Scientist: The target is a transposase from Bradyrhizobium, and the binder is a nanobody.
Target sequence: MTSRADKLGRIVSLVKLQLRLSEWQLAHLRQQEQTLQDEQAWLVGALNEGKPPVGSSSESIARRLTKTSVGARAVQERASRQLDQVRSENRRVKQLEEVAKAALADKRRDAEKRSLEEMTGIHPAVRDWTPRPASRNKT
Starting nanobody sequence: EVKLVESGGGLVQPGGSLRLSCAASGSITRFLLMGWYRQTPGKQRDLVADITIDGITKYGDSVKGRFTISRDNTKNTVYLQMNSLKPEDTAVYYCYGMDSSRIVYWGQGTQVTVSS

The predicted pose of the binder on its target:
Amino acid sequence: MTSRADKLGRIVSLVKLQLRLSEWQLAHLRQQEQTLQDEQAWLVGALNEGKPPVGSSSESIARRLTKTSVGARAVQERASRQLDQVRSENRRVKQLEEVAKAALADKRRDAEKRSLEEMTGIHPAVRDWTPRPASRNKT
Amino acid sequence: EVKLVESGGGLVQPGGSLRLSCAASGSITRFLLMGWYRQTPGKQRDLVADITIDGITKYGDSVKGRFTISRDNTKNTVYLQMNSLKPEDTAVYYCYGMDSSRIVYWGQGTQVTVSS
């Protein structure tokens, strides 16, 4: 039988992985935005200094700047929506973590109660030694 | 049909190193995310590290600077180099992968024990 604490822990892990993917998508959009902003800066510099690349006209650079600026705005809008999604998912993770933490604390209290009941002689063969940490963690 | 097979766990002294590997069996080419969580008894699973298909890494705060994650996309294999190990790194380490459909696959776990 899977405890409530175990079920909640698995749900928390899943939503954290969903958040990780959403964060990766946001980072991808921000990299695209930076690339377009760098191109804008280069094109503005080329127009302002009157030094277009060989084989380019000021008209072709200006047209390219317009296209790049439209693309940059579109990427900025997508990044803003993705950031909102990331923030929403992060709040869900934090809320679920608190619920799962409380469920785990309840499970620990129940286990301590059972251990104390065993030590009070309810069990015919009470052991009075402490657990050995290393041997318990090997499986 | 997809299984994650972990290797490299064991017992090591404090300050030592281990290298974990996790390979997907079967024909899987599109894990968007691969990595490890770890769990100590009585605690929730915590992120150790993961890495995206294009190589972007994330590390848990307690392992930054000591652990390095990498992946080989042609082998669908993720690696975790663990250096400067501490007793608090003792846990069961679970490999995971998330595919393009956002389905998450978990390994069975491998024990890492850091003890003097």
Every structure and binding effect we discuss is a computed prediction; none of it has been measured.

Scientist: Round one is R102K, in the nanobody's CDR3. Numbers simply count along each chain as shown. R102 lies against the target's L21. Does R102K cost us anything in binding to the target?

Colleague: Yes, the prediction is that binding is lost, so the starting design remains the current lead. The model doesn't place K102 reliably, so there are no new contacts to read. Both side chains are positive, so charge alone can't explain the loss. Arginine's larger head group, with more ways to hydrogen-bond, may be what matters.

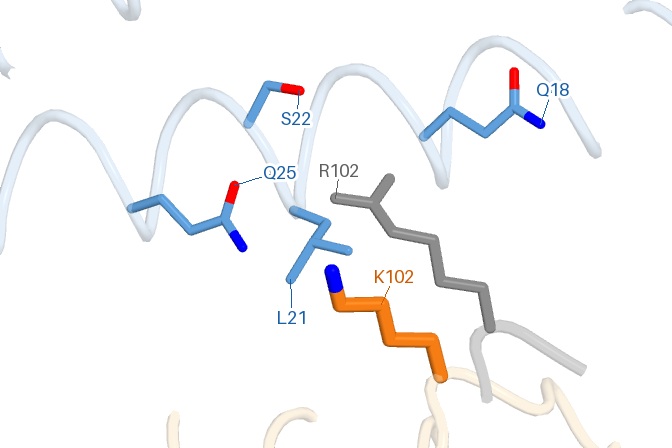
Close-up of R102K near target residues Q18, L21, S22 and Q25, with the old side chain in gray, the new one in orange and the target in blue. Throughout, dashed lines are the polar contacts of just the one model drawn; the text follows the consensus of the predictions, so the two can differ.

Scientist: Next is T52M, in CDR2. T52 rests against the target's W24. Assume T52M were introduced. Is binding to the target predicted to drop?

Colleague: No, it's predicted to rise, and T52M is carried forward into the current lead. M52 still meets W24 and now reaches the target's R20 and L21 too. Elsewhere, the binder's D54 gains a hydrogen bond to H28, and R102 gains hydrogen bonds to Q18 through both its backbone and its side chain. The binder's K58 gives up its salt bridge with E23. The likely reason is size: methionine is longer and greasier than threonine, so it covers more of the target.

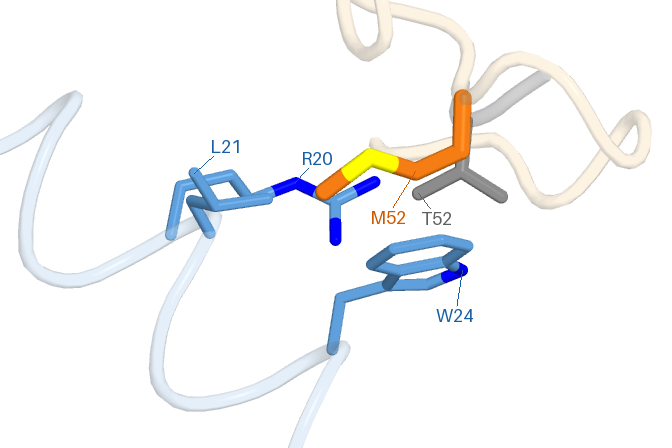
Close-up of T52M with target residues R20, L21 and W24.

Scientist: Round three combines three substitutions: L33F in CDR1, with D50E and K58L in CDR2. All three old residues sit against the target's R20, and D50 also forms a salt bridge with it. Suppose someone swapped in the set. Would that be an upgrade for binding?

Colleague: No, a large downgrade is predicted, and the current lead stays. None of the three new side chains is placed reliably, so the contacts don't explain the loss. Nor can we divide the blame, since all three changes fall around the same arginine.

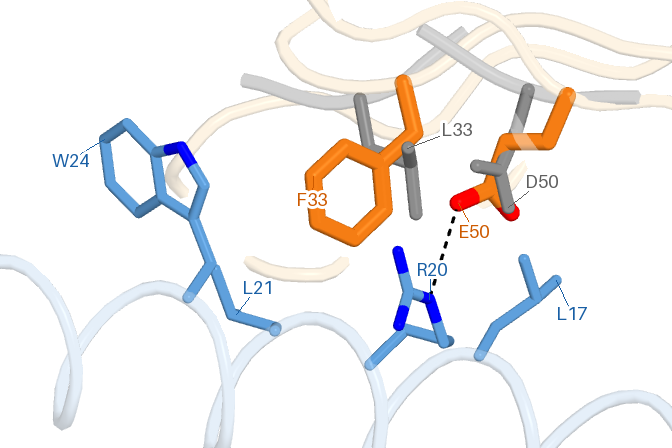
Close-up of L33F and D50E with target residues L17, R20, L21 and W24.

Scientist: Then take D50E by itself. D50 lies along the target's R20 and pairs with its charge. Does D50E cost us anything in binding to the target?

Colleague: Yes, a great deal of binding is predicted to go, so D50 stays. Oddly, E50 keeps both the contact and the salt bridge with R20. The losses are elsewhere: the binder's R102 drops hydrogen bonds to Q18, and W106 leaves S13. The charge hasn't changed, so glutamate's extra length is the likelier problem.

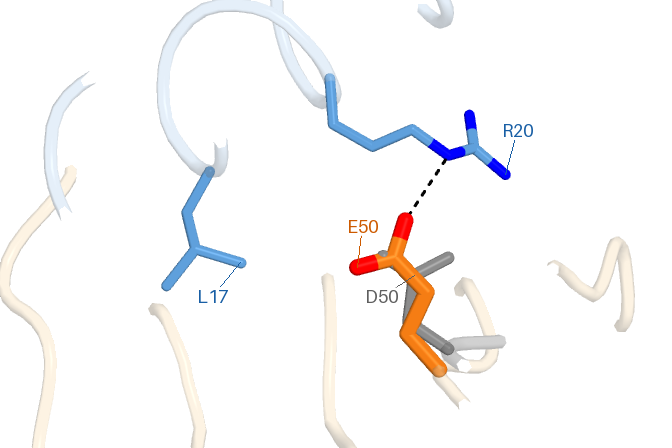
Close-up of D50E with target residues L17 and R20.

Scientist: Now T57V, also in CDR2. T57 only grazes the target's R20. Assume T57V were introduced. Is binding to the target predicted to drop?

Colleague: No, it's predicted to stay about level. With no gain, the substitution isn't carried forward. V57 has no lasting contact with the target, and T57 had little to lose, which probably explains the flat result.

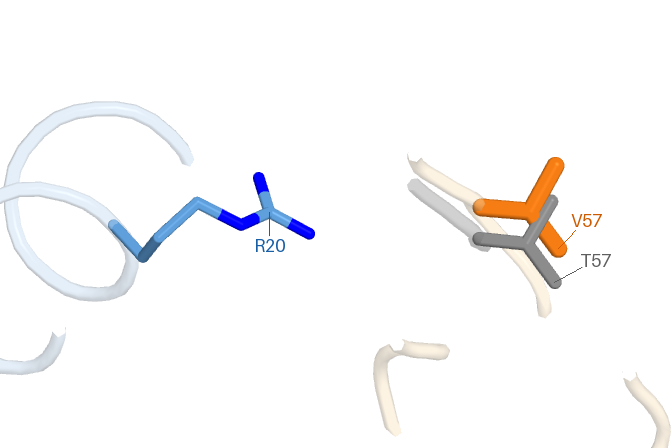
Close-up of T57V with target residue R20.

Scientist: One position back is I56Q. I56 has only glancing contact with the target's R20 and W24. Suppose someone swapped in I56Q. Would that be an upgrade for binding?

Colleague: No, more of a wash in the predictions, and the current lead keeps I56. Q56 brushes the same two residues just as lightly. Glutamine's polar group finds no firm partner here, so the switch from greasy to polar seems to change little.

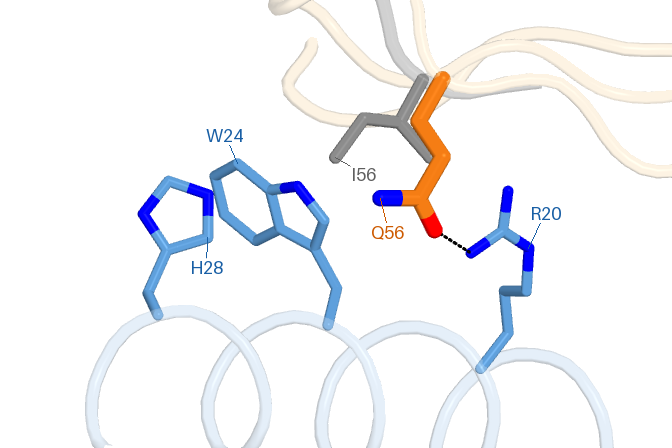
Close-up of I56Q with target residues R20, W24 and H28.

Scientist: Round seven brings F31L in CDR1, M52T in CDR2 and M98I in CDR3. F31 has no steady contact. M52 covers the target's R20, L21 and W24, while M98 sits against L17, Q18 and L21. Does the set cost us anything in binding to the target?

Colleague: Yes, binding is predicted to fall, and the current lead is unchanged. T52 is back to W24 alone, and I98 keeps only L17. L31 still makes no steady contact. The binder's L32 does reach W24 and Y37 reaches L17, but that isn't enough. M52T reverses the gain from round two, so it probably contributes; the shares of the other two can't be separated.

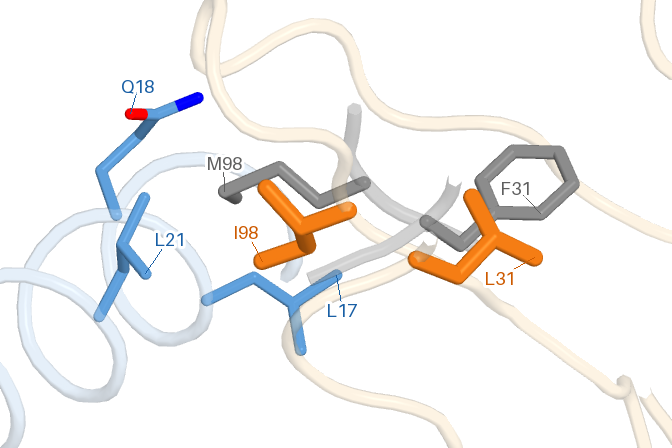
Close-up of M98I and F31L with target residues L17, Q18 and L21.

Scientist: Next, Y96E in CDR3. Y96 lies against the target's L17. Assume Y96E were introduced. Is binding to the target predicted to drop?

Colleague: Yes, it's predicted to drop, so Y96 stays. E96 has only a faint contact with L17. Nearby, the binder's L32 comes away from L21, L33 from R20 and M98 from Q18. A charged side chain is a poor match for a greasy leucine, which is the likely cause.

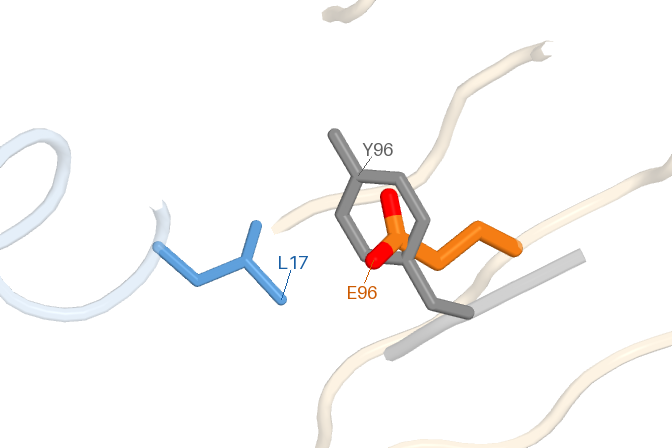
Close-up of Y96E with target residue L17.

Scientist: Back to position 102, with R102M. In the current lead, R102 hydrogen-bonds to Q18 through its own backbone. Its side chain bonds to Q18's backbone and to the side chains of Q18, S22 and Q25, and it also lies against Q18 and L21. Suppose someone swapped in R102M. Would that be an upgrade for binding?

Colleague: No, a large downgrade is predicted, and R102 remains. M102 isn't placed reliably, so its contacts can't be read. Still, methionine has no charge and can't replace arginine's hydrogen bonds to this polar patch, which is probably the heart of it.

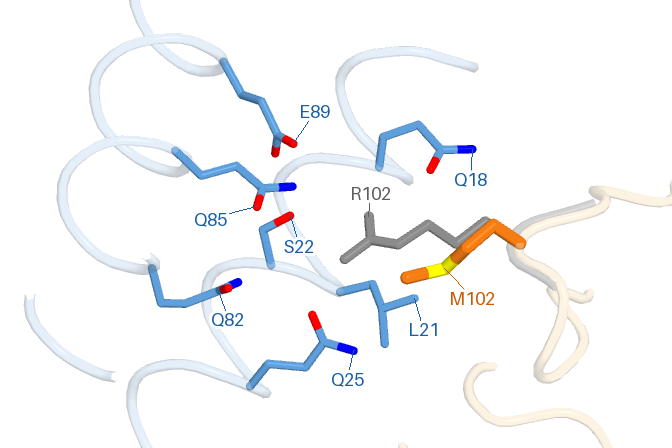
Close-up of R102M, laid onto the earlier design's pose, with target residues Q18, L21, S22, Q25, Q82, Q85 and E89.

Scientist: Now D50R. D50 holds the salt bridge with the target's R20. Does D50R cost us anything in binding to the target?

Colleague: Yes, the predicted loss is large, and the current lead stands. There is no dependable placement for R50. The charge offers a simple inference: an arginine here would face another arginine, replacing attraction with repulsion.

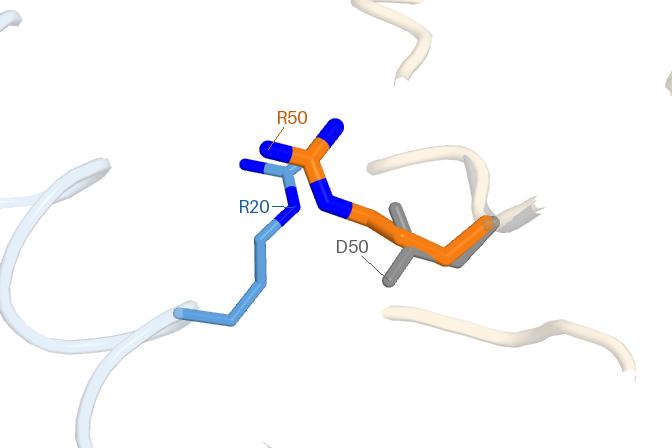
Close-up of D50R, laid onto the earlier design's pose, with target residue R20.

Scientist: And D50G, which removes the side chain that lies against R20 and bridges to it? Assume D50G were introduced. Is binding to the target predicted to drop?

Colleague: Yes, predicted to drop, and by a lot, so D50 is kept again. The model gives no trustworthy position for G50. Glycine has no side chain to carry the charge, so the partner for R20 is gone; that is the likeliest reason.

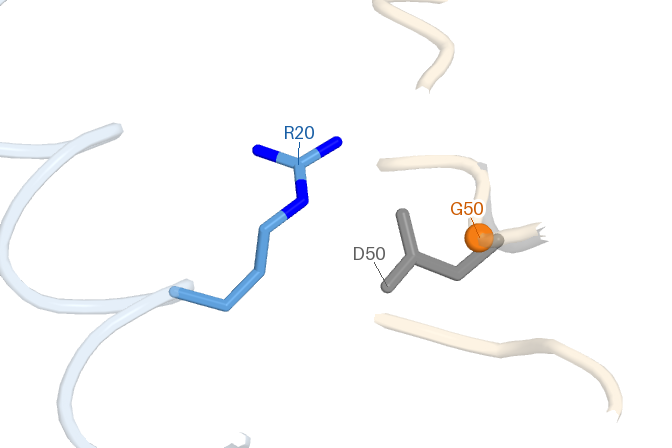
Close-up of D50G, laid onto the earlier design's pose, with target residue R20.

Scientist: Round twelve has three substitutions: L33I in CDR1, plus I53L and D54N in CDR2. L33 touches the target's R20 and I53 touches W24. D54 also lies against W24 and hydrogen-bonds to both W24 and H28. Suppose someone swapped in all three. Would that be an upgrade for binding?

Colleague: No, a large downgrade is predicted, and nothing is carried forward. None of the new residues has a reliable placement. The changes are modest in size, but D54N removes a negative charge, which may hurt. With three changes at once, that remains a guess.

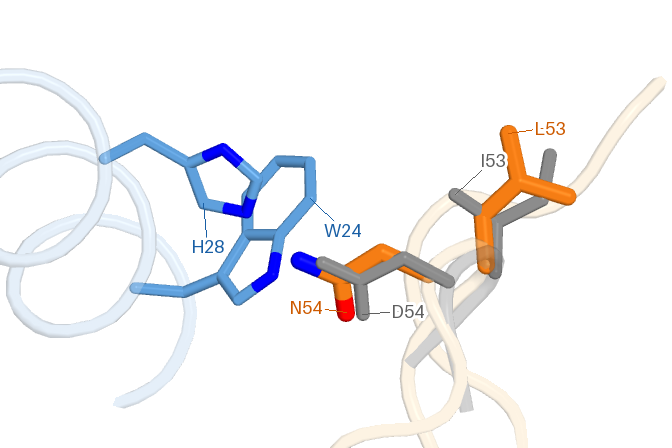
Close-up of D54N and I53L, laid onto the earlier design's pose, with target residues W24 and H28.

Scientist: Next is M98F in CDR3. M98 nestles against the target's L17, Q18 and L21. Does M98F cost us anything in binding to the target?

Colleague: Yes, a large loss of binding is predicted, so M98 stays. F98 keeps only L21, and the binder's R102 loses its hydrogen bonds to Q18. Phenylalanine is greasy too, so the trouble is probably its bulky, rigid ring where a flexible chain fitted.

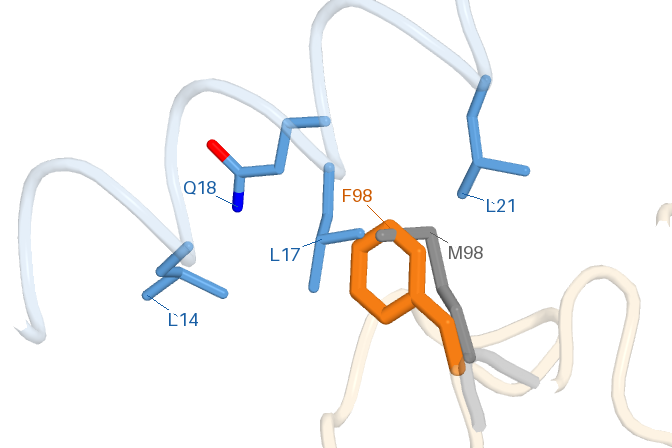
Close-up of M98F with target residues L14, L17, Q18 and L21.

Scientist: Then Y96N, with Y96 still against the target's L17. Assume Y96N were introduced. Is binding to the target predicted to drop?

Colleague: Yes, predicted to drop, and the current lead keeps Y96. N96 has only slight contact with L17. The binder's R102 loses two hydrogen bonds to Q18, one from its backbone and one from its side chain, and V104 loses L14. Asparagine is small and polar, so it likely covers the leucine poorly.

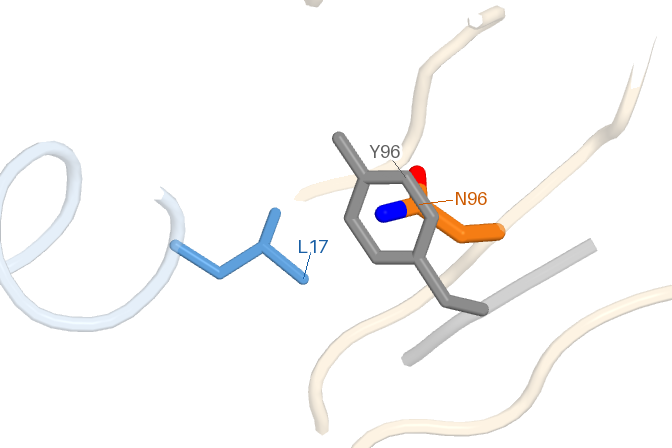
Close-up of Y96N with target residue L17.

Scientist: Round fifteen joins I56N and K58R in CDR2 with Y96F in CDR3. I56 grazes the target's R20 and W24, K58 lies against R20, and Y96 lies against L17. Suppose someone swapped in the set. Would that be an upgrade for binding?

Colleague: Yes, a predicted upgrade, and all three join T52M in the current lead. N56 hydrogen-bonds to R20 through both backbone and side chain. R58 stays against R20 despite the like charges, and F96 stays on L17, which the binder's Y37 now meets too. The new bonds from N56 may help, but the three were never tested apart, so the credit is shared.

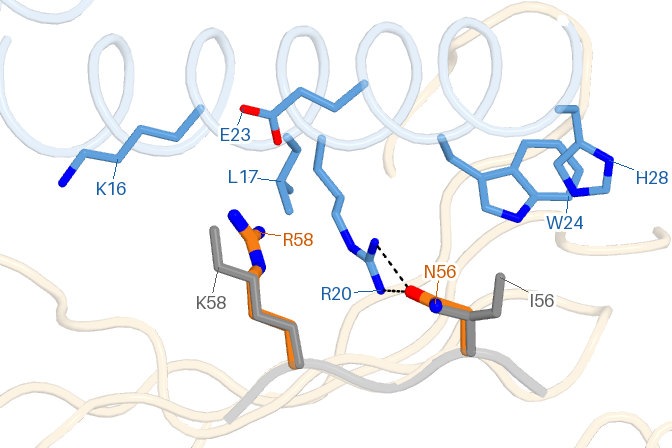
Close-up of I56N and K58R with target residues K16, L17, R20, E23, W24 and H28.

Scientist: Now I53F, D54Y and R58E, all in CDR2. I53 touches the target's W24, D54 touches it as well and hydrogen-bonds to W24 and H28, and R58 sits by R20. Does the set cost us anything in binding to the target?

Colleague: Yes, a large loss is predicted, and the current lead holds. None of the three is placed reliably. On charge alone, R58E should suit R20, so the harm may come from the others, perhaps from losing D54's negative charge. The contacts can't settle it.

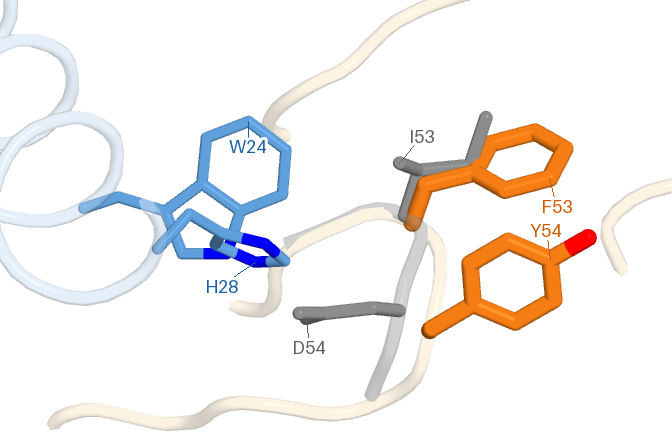
Close-up of D54Y and I53F, laid onto the earlier design's pose, with target residues W24 and H28.

Scientist: D50E again, this time on the newer lead. D50 still lies along the target's R20 and forms the salt bridge. Assume D50E were introduced. Is binding to the target predicted to drop?

Colleague: Yes, it's predicted to drop, though less severely than in round four, and D50 stays. E50 again keeps its contact and salt bridge with R20. This time N56 loses its backbone hydrogen bond to R20, and R58 moves off that residue. The longer acid again seems to upset its neighbors.

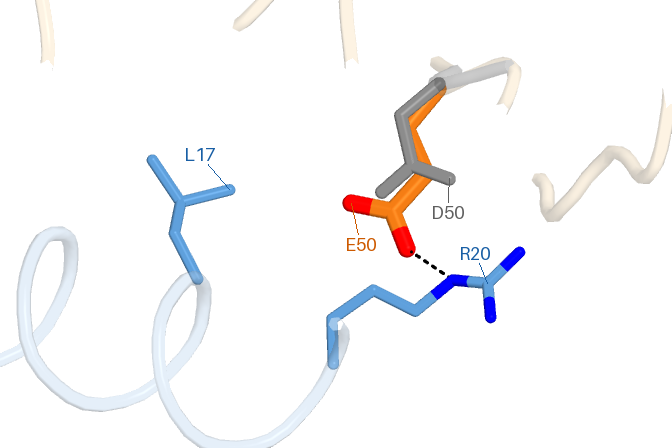
Close-up of D50E on the newer lead with target residues L17 and R20.

Scientist: Last, V104L in CDR3. V104 lies against the target's L14 and L17. Suppose someone swapped in V104L. Would that be an upgrade for binding?

Colleague: Yes, an upgrade in the predictions, and it enters the lead. L104 touches the same two leucines, and the binder's L33 now reaches L17. In exchange, R102 leaves L21 and W106 leaves L17. Leucine's larger greasy side chain probably covers those leucines better.

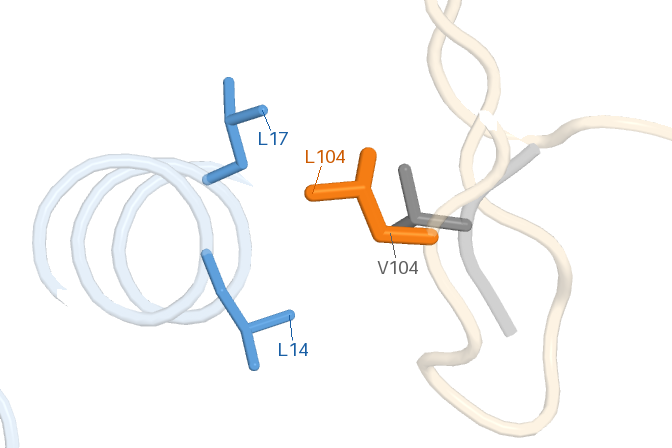
Close-up of V104L with target residues L14 and L17.

Scientist: So where does that leave the best design?

Colleague: With T52M, I56N, K58R, Y96F and V104L together. It is predicted to bind far better than the starting nanobody, and its modelled interface is confident, though whether it really binds is unknown.
Final nanobody sequence: EVKLVESGGGLVQPGGSLRLSCAASGSITRFLLMGWYRQTPGKQRDLVADIMIDGNTRYGDSVKGRFTISRDNTKNTVYLQMNSLKPEDTAVYYCFGMDSSRILYWGQGTQVTVSS

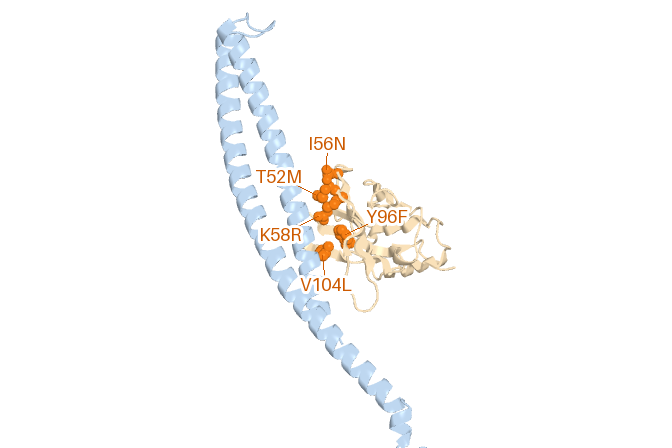
The whole final complex, with the target in pale blue, the binder in pale orange and the side chains that differ from the start as orange spheres.

Scientist: What does this target want from a binder, then?

Colleague: The predictions favor a greasy CDR3 surface over the target's L14, L17 and L21. Position 96 should be aromatic: glutamate and asparagine both lose, while phenylalanine appears only in a winning set. Position 98 favors methionine over phenylalanine; isoleucine was tried only in a losing set. At 104, leucine beats valine.

Beside that surface, 102 calls for arginine. Lysine and methionine both fare worse, and in the final model R102 bonds to Q18 and S22 and forms a salt bridge with E89.

In CDR2, position 50 needs a short acid facing the target's R20. Glutamate loses twice even with the salt bridge intact, and arginine and glycine lose heavily, so both charge and length appear to matter. Position 52 favors a long, greasy methionine over threonine, across R20 and W24.

Scientist: And the less certain positions?

Colleague: N56 and R58 came in together with F96, so their separate worth is unknown. At 56, isoleucine and glutamine come out even, and 57 tolerates valine. L33, I53 and D54 make contacts worth keeping, but they were changed only within losing sets, so their individual importance is unproven.

What to avoid is clearer: a positive charge or a missing side chain at 50, polar residues at 96, a rigid ring at 98, and anything that costs R102 its hydrogen bonds.